Biochemist: A binder has to make a protein surface trade its water for a partner. Here that surface belongs to a bacterial thioesterase domain-containing protein, where nonpolar side chains lie among positive charges. How does a nanobody accommodate both?

The target is: MDLRVYYEYTDFGGVVYHSNYLNFCERARSELFFQKGLSPHNNDEFFVVRSATIDWIKPAVFGDLLEVKTKLIEKKSASIVMYQEILRNDEVIFKATFKLAFLKNFKPAKIPLEIFEILE

The starting nanobody, numbered sequentially rather than by an antibody scheme, is: EVKLVESGGGLVQPGGSLRLSCAASGFTVDDYFMGWYRQTPGKQRDLVADIDSVGDTDYGDSVKGRFTISRDNTKNTVYLQMNSLKPEDTAVYYCARAEFTGRGYSNYWGQGTQVTVSS

Folding the sequences together gives this model.
């Protein structure tokens, strides 16, 4: 997933505010569903982030063209671990690992196989 | 009324074992992520282990291979078996039920049980 940095993502001086990298990661995860004509939430089924490990390596600035890469690295029955990198000119500037819980009706539930096909 | 009651804490020598119990009432433990967290003074509560609604488990890096979370659905109870205990395992241990809302993730906490590992 590619995105351009606009002023709305930046603090003073045109530097991306640290929390917006998480928003970029979320957009990339959601795009795995949207690109297949699906939604990341259906019939009270959705993922919630339980934890994240984050490395802010280099700042992104206004006008940067970023690429977000997303990889499923661990599968459990009701949870997944996703690894995401943000690159500028093929250089990794941010990386994170997210543990996500799958919910149905706001309770942990078994992830349907078709959802793994979307995420892989 | 949701209630979590921890028990099984105490004083133990290094290398010893303890089993913590979390008796739950007001809900069914297999409908939720249930977990054990621990806290030392002045620090945040750290995840020790959790178990999901289908029985899959996860562990903090410092306890993998030494601690085991399990549950007994007929007793509505979650357990933490702690083996090969070290002085750095000394903490207050809390049972937790994960709360998921449209606004995010939080925990409903028990009152905690003290574990002390010293010679």
């Amino acid at each position: 997933m590619d995105l351009r940095v606009y002023y709305e993502y930046t603090d003073f001086g045109g530097v991306v505010y640290h929390s917006n990298y998480l928003n970029f990661c979320e957009r990339a995860r959601s795009e795995l569903f949207f690109q297949k004509g699906l939604s990341p939430h259906n019939n009270d089924e959705f993922f919630v982030v339980r934890s994240a490990t984050i490395d802010w390596i280099k700042p992104a600035v206004f006008g940067d063209l970023l690429e977000v890469k997303t990889k499923l690295i661990e599968k459990k029955s009701a949870s997944i671990v996703m690894y995401q990198e943000i690159l500028r000119n093929d250089e990794v500037i941010f990386k994170a690992t997210f543990k996500l819980a799958f919910l149905k009706n706001f309770k942990p539930a078994k992830i349907p196989l078709e959802i793994f096909e979307i995420l892989e | 009324e949701v209630k979590l009651v921890e028990s099984g804490g105490g004083l133990v020598q290094p290398g010893g074992s303890l089993r913590l119990s979390c008796a739950a009432s007001g809900f069914t433990v297999d409908d939720y992520f249930m977990g054990w967290y621990r806290q030392t003074p002045g620090k945040q509560r750290d995840l020790v282990a959790d178990i999901d609604s289908v029985g899959d488990t996860d562990y903090g890096d410092s306890v993998k291979g030494r601690f085991t979370i399990s549950r007994d659905n007929t007793k509505n109870t979650v357990y933490l078996q702690m083996n090969s205990l070290k002085p750095e395992d000394t903490a207050v241990y809390y049972c937790a039920r994960a709360e998921f809302t449209g606004r995010g993730y939080s925990n409903y906490w028990g009152q905690g049980t003290q574990v002390t590992v010293s010679s």

Structural biologist: Every structure and change in binding I describe is computed, not measured. The starting nanobody has no reliable placement on the target. Each step is compared with the baseline, the best design up to that point.

Biochemist: What happens to binding with Y105T, in CDR3?

Structural biologist: It is predicted to stay put, so the baseline stands. The old tyrosine has no trustworthy contacts to compare, and the threonine only grazes target V49 and R50, apparently too lightly to matter.

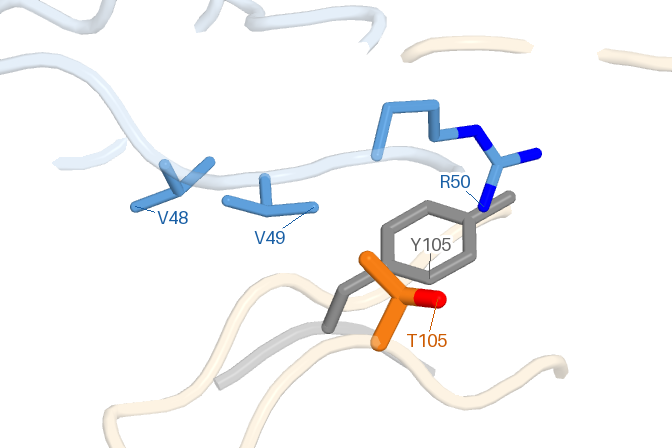
Y105T beside target V48, V49 and R50, with the old side chain gray, the new one orange and target residues blue. In every panel, a dashed line is a polar contact in that particular model; the discussion ignores those that don't recur across predictions.

Biochemist: Is V54Y, in CDR2, an improvement over the baseline?

Structural biologist: Yes, a predicted improvement, and it becomes the baseline. The valine design had no settled pose, whereas the tyrosine lies against target S77, A78, A109 and K110 and hydrogen-bonds to the K110 backbone. A broad ring with a polar tip plausibly bridges these two loops as a short valine cannot.

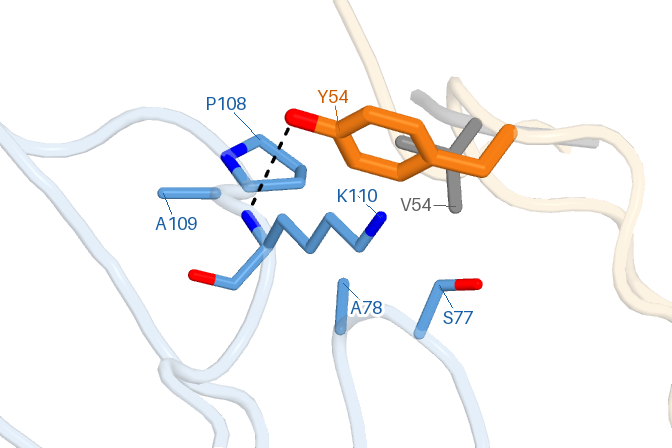
V54Y with target S77, A78, P108, A109 and K110.

Biochemist: Is F33W/T101Y favourable or unfavourable for binding?

Structural biologist: Unfavourable, as modelled. In CDR1, binder F33 rests on target R50, A78, A101 and P108; tryptophan exchanges A78 for S79. In CDR3, binder T101 brushes target F106, while tyrosine finds no lasting partner. The extra bulk seems to buy little, though neither edit can be blamed alone.

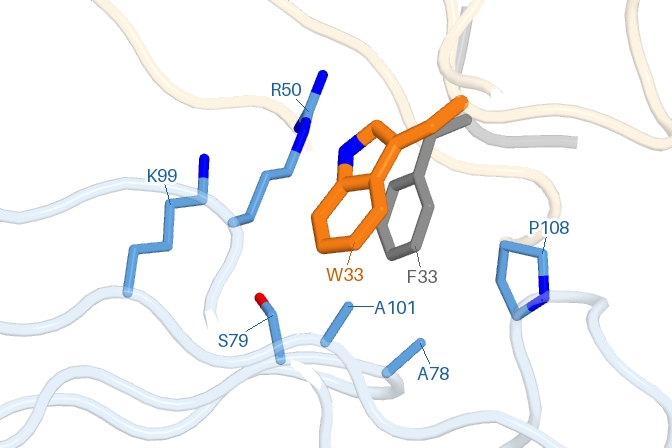
F33W with target R50, A78, S79, K99, A101 and P108.

Biochemist: Does D52T, in CDR2, make the nanobody stickier?

Structural biologist: No, it is predicted to be far less sticky. The aspartate only skims target S77 and A78, yet with threonine the nanobody has no dependable pose. Those contacts don't explain so large a loss; perhaps the aspartate helps shape its own loop.

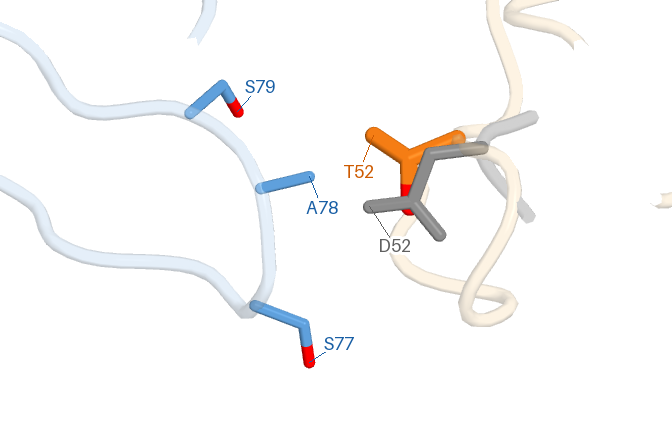
D52T with target S77, A78 and S79.

Biochemist: Rate F33Y/T57R: helps, hurts, or neutral?

Structural biologist: It hurts, by prediction. In the baseline, binder F33 sits on its largely nonpolar patch, and binder T57 in CDR2 makes a backbone hydrogen bond to target K76. The variant cannot be placed reliably, so I can't trace the loss to either edit.

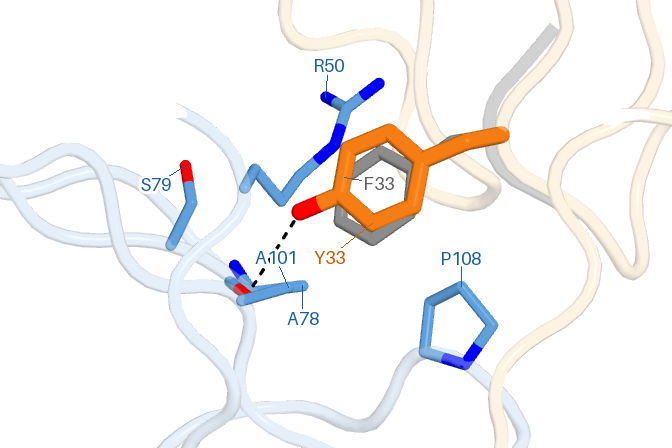
F33Y with target R50, A78, S79, A101 and P108.

Biochemist: What happens to binding with F33W/S106T?

Structural biologist: It is expected to go down. Tryptophan again leaves target A78, now reaching S79 and K99. Binder position 106, in CDR3, makes no sustained contact either way. Binder D58 loses its salt bridge to target K76, and binder Y105 its hydrogen bond to target R50. Binder F100 shifts from target R50 to P108, while binder D50 gains packing against R50. The larger ring may be disturbing its neighbours.

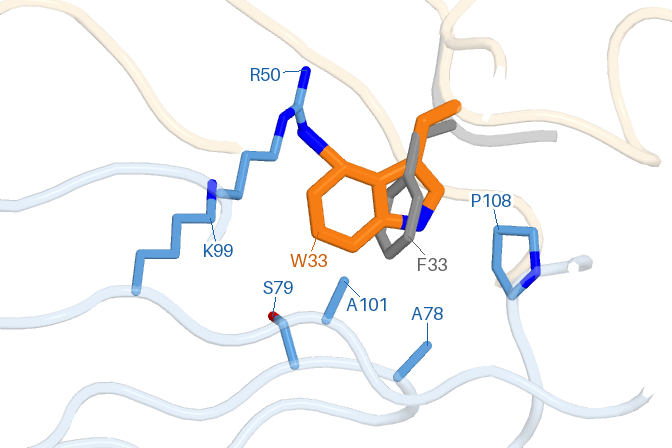
F33W among target R50, A78, S79, K99, A101 and P108.

Biochemist: Is F33Y alone an improvement?

Structural biologist: No, it is a large predicted setback. One added hydroxyl turns defined packing on target R50, A78, A101 and P108 into an uncertain pose. I infer that this spot lacks either the room or a hydrogen-bonding partner for it.

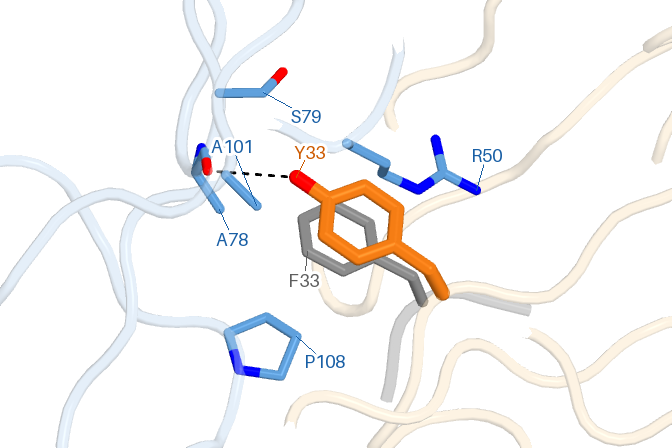
F33Y beside target R50, A78, S79, A101 and P108.

Biochemist: Would you call F33V favourable or unfavourable?

Structural biologist: Unfavourable, in the prediction. Valine gives up target A78 and A101 and scarcely reaches R50 and P108, although binder F100 picks up P108. Being nonpolar is apparently insufficient without the ring's reach.

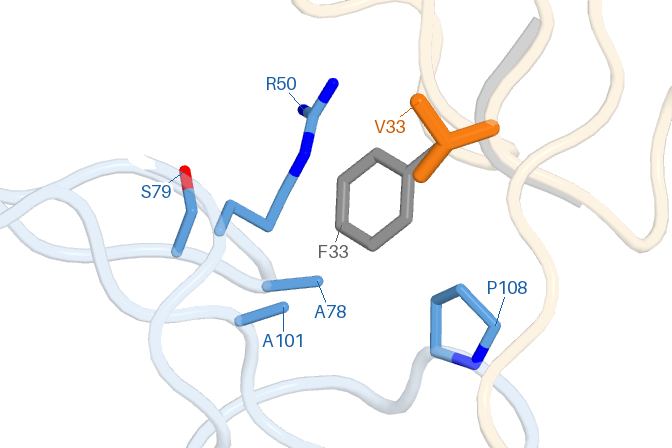
F33V with target R50, A78, S79, A101 and P108.

Biochemist: Does F33E/Y54S make it stickier?

Structural biologist: No, much less sticky, as computed. Both rings go, one from the patch around target A101 and one from the loops bearing S77 and K110, and no credible pose remains. Glutamate might in principle pair with target R50, but nothing suggests that this repays the lost packing.

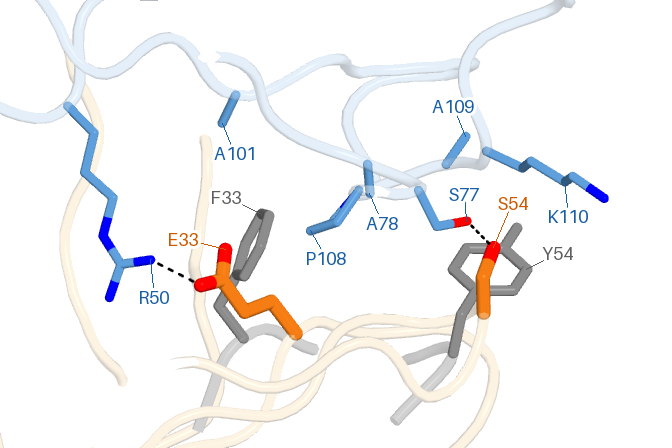
F33E/Y54S with target R50, S77, A78, A101, P108, A109 and K110.

Biochemist: Does F33Y/D52T help, hurt, or make no difference?

Structural biologist: It is predicted to hurt badly. The phenylalanine's packing and the aspartate's light touch on target S77 and A78 give way to an unresolved placement. Each edit is very damaging alone, and neither rescues the other.

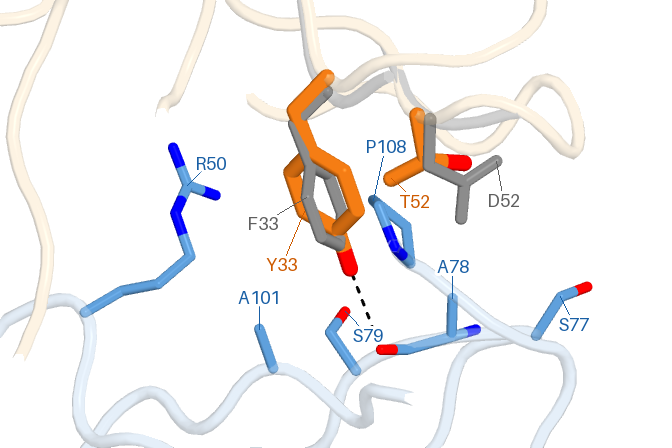
F33Y/D52T with target R50, S77, A78, S79, A101 and P108.

Biochemist: What does D50Q, in CDR2, do to binding?

Structural biologist: Predicted binding goes down. Binder D50 forms a salt bridge with target R50, and with glutamine the pose becomes unreliable. An amide can still hydrogen-bond but cannot balance arginine's charge, which probably accounts for the loss.

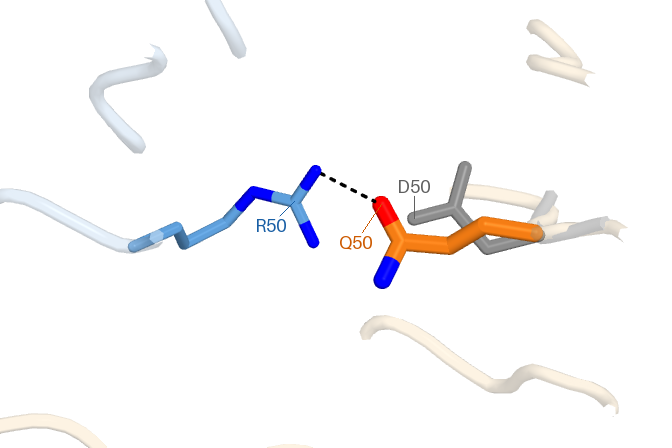
D50Q with target R50.

Biochemist: Does T57Q improve on the baseline?

Structural biologist: No, it is modelled as on par, so the baseline still carries only V54Y. Both residues make the backbone hydrogen bond to target K76. A bond through the main chain can survive a side-chain swap, which may explain the tolerance.

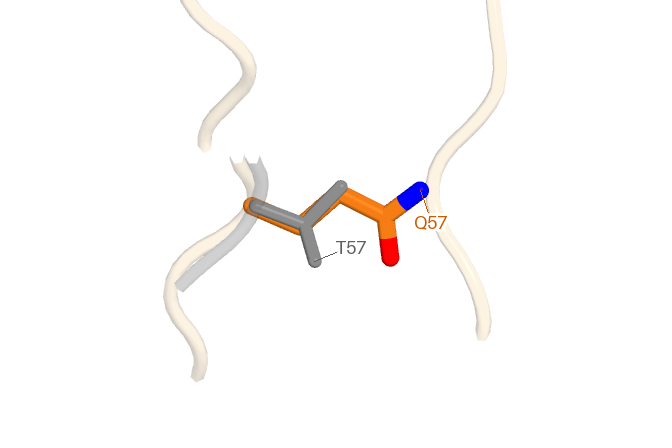
T57Q, with no target residue near enough to be drawn.

Biochemist: Is Y54A/R103D favourable or unfavourable?

Structural biologist: The prediction is unfavourable. Alanine keeps just a glancing contact with target S77, losing the tyrosine's packing and hydrogen bond. In CDR3, binder R103 grazes target H41 and V48, while aspartate holds on to nothing. Binder F33 gains target S79, without saving the variant. I suspect the missing ring, but the charge reversal could contribute.

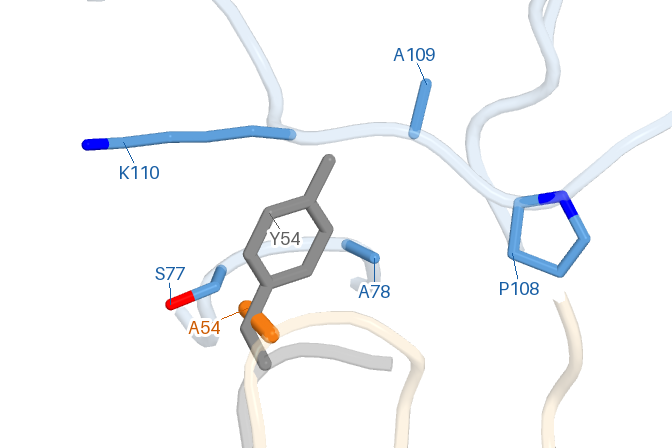
Y54A with target S77, A78, P108, A109 and K110.

Biochemist: Is the nanobody stickier with T57Q/F100D?

Structural biologist: No, it is expected to be far less sticky. Binder F100, in CDR3, covers target V48, R50, A101 and L103. The variant has no clear pose, leaving even the backbone bond to target K76 uncertain. Since T57Q alone looks neutral, F100D is the likely cause: a carboxylate is costly to bury against nonpolar side chains.

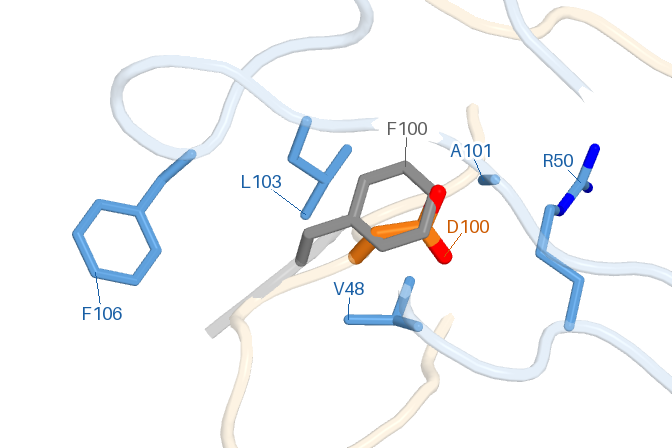
F100D with target V48, R50, A101, L103 and F106.

Biochemist: How do you rate D56Q, in CDR2?

Structural biologist: It hurts predicted binding. Aspartate and glutamine both lean on target K76 and hydrogen-bond to the backbone and side chain of S77, so the contacts don't explain it. Losing a negative charge near that lysine is one possibility.

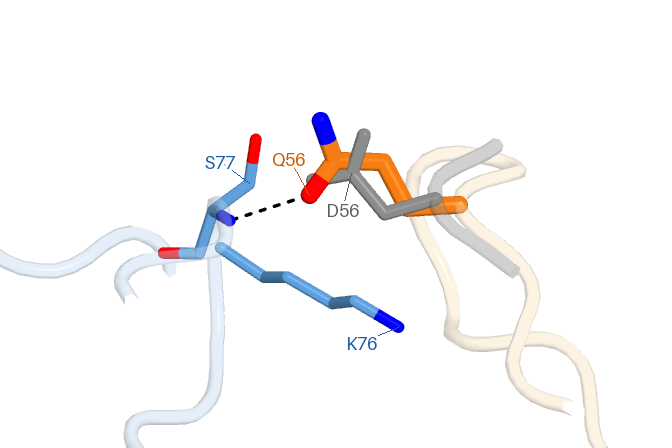
D56Q with target K76 and S77.

Biochemist: What happens to binding with G102R/Y105F, both in CDR3?

Structural biologist: It is predicted to go up, and both edits join the baseline. Glycine hardly reaches target F46 and F106, whereas arginine lies against F106, as its long chain and flat cationic end are suited to do. Binder F105 keeps the tyrosine's packing on target R50 but drops its hydrogen bond. That bond seems dispensable here, though I can't divide the credit between the edits.

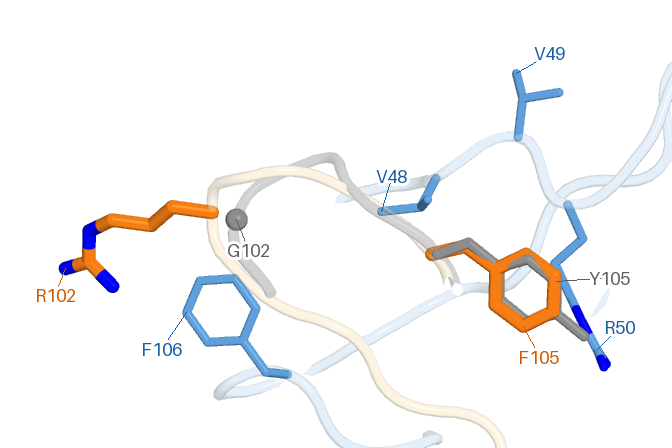
G102R/Y105F with target V48, V49, R50 and F106.

Biochemist: Is S53P, in CDR2, an improvement over that baseline?

Structural biologist: Yes, a computed improvement, and it is carried forward. Serine merely brushes target P108, while proline packs against it. Binder F33 also gains target S79, and binder F100 loses target F106. Proline offers a nonpolar ring and restricts the backbone, so both packing and a steadier loop may contribute.

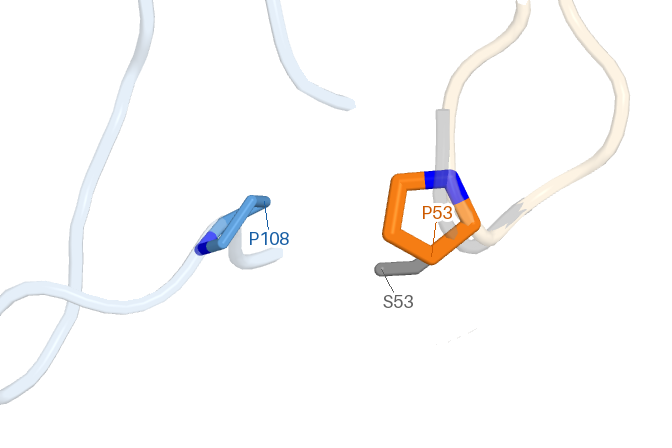
S53P with target P108.

Biochemist: With that proline next door, is D52T favourable or unfavourable?

Structural biologist: Strongly unfavourable, as predicted, so the aspartate stays. Its faint contacts with target S77 and A78 give way to no persistent contact at all. Again that is too little to explain the loss, and a role in loop shape remains a guess.

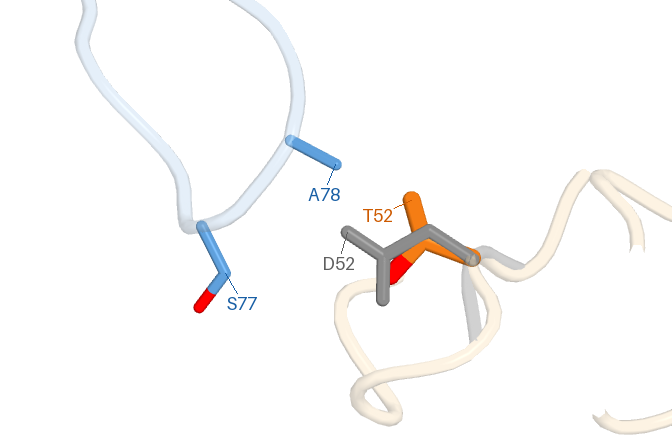
D52T beside target S77 and A78.

Biochemist: Which design comes out best overall?

Structural biologist: The one carrying S53P/V54Y/G102R/Y105F. It is predicted to bind far better than the start, with a confidently modelled interface.

Its sequence is: EVKLVESGGGLVQPGGSLRLSCAASGFTVDDYFMGWYRQTPGKQRDLVADIDPYGDTDYGDSVKGRFTISRDNTKNTVYLQMNSLKPEDTAVYYCARAEFTRRGFSNYWGQGTQVTVSS

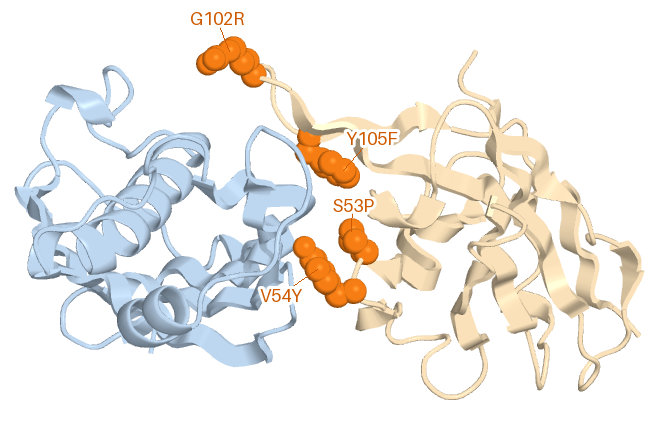
The whole final complex, with the target pale blue, the binder pale orange and side chains that differ from the start as orange spheres.

Biochemist: So what does this target want from a binder?

Structural biologist: The predictions favour aromatic packing supported by acidic residues. Binder F33 and F100 cover the nonpolar surface around target A101 and, with binder F105, rest against target R50. Binder Y54 spans two target loops and bonds to the K110 backbone. Proline at binder 53 suits target P108, and arginine at binder 102 meets target F106, though its benefit is seen only together with Y105F.

Among the acids, binder D50 pairs with target R50, binder D58 with target K76 and K99, and binder D56 hydrogen-bonds to target S77. Binder D52 is worth keeping despite its sparse contacts, while position 57, which bonds through its backbone, accepts threonine or glutamine.

The predictions argue against making binder F33 larger, smaller or more polar, trading the rings at 54 and 100 for small or charged side chains, replacing the acids at 50 and 56 with glutamine, and putting threonine at 52.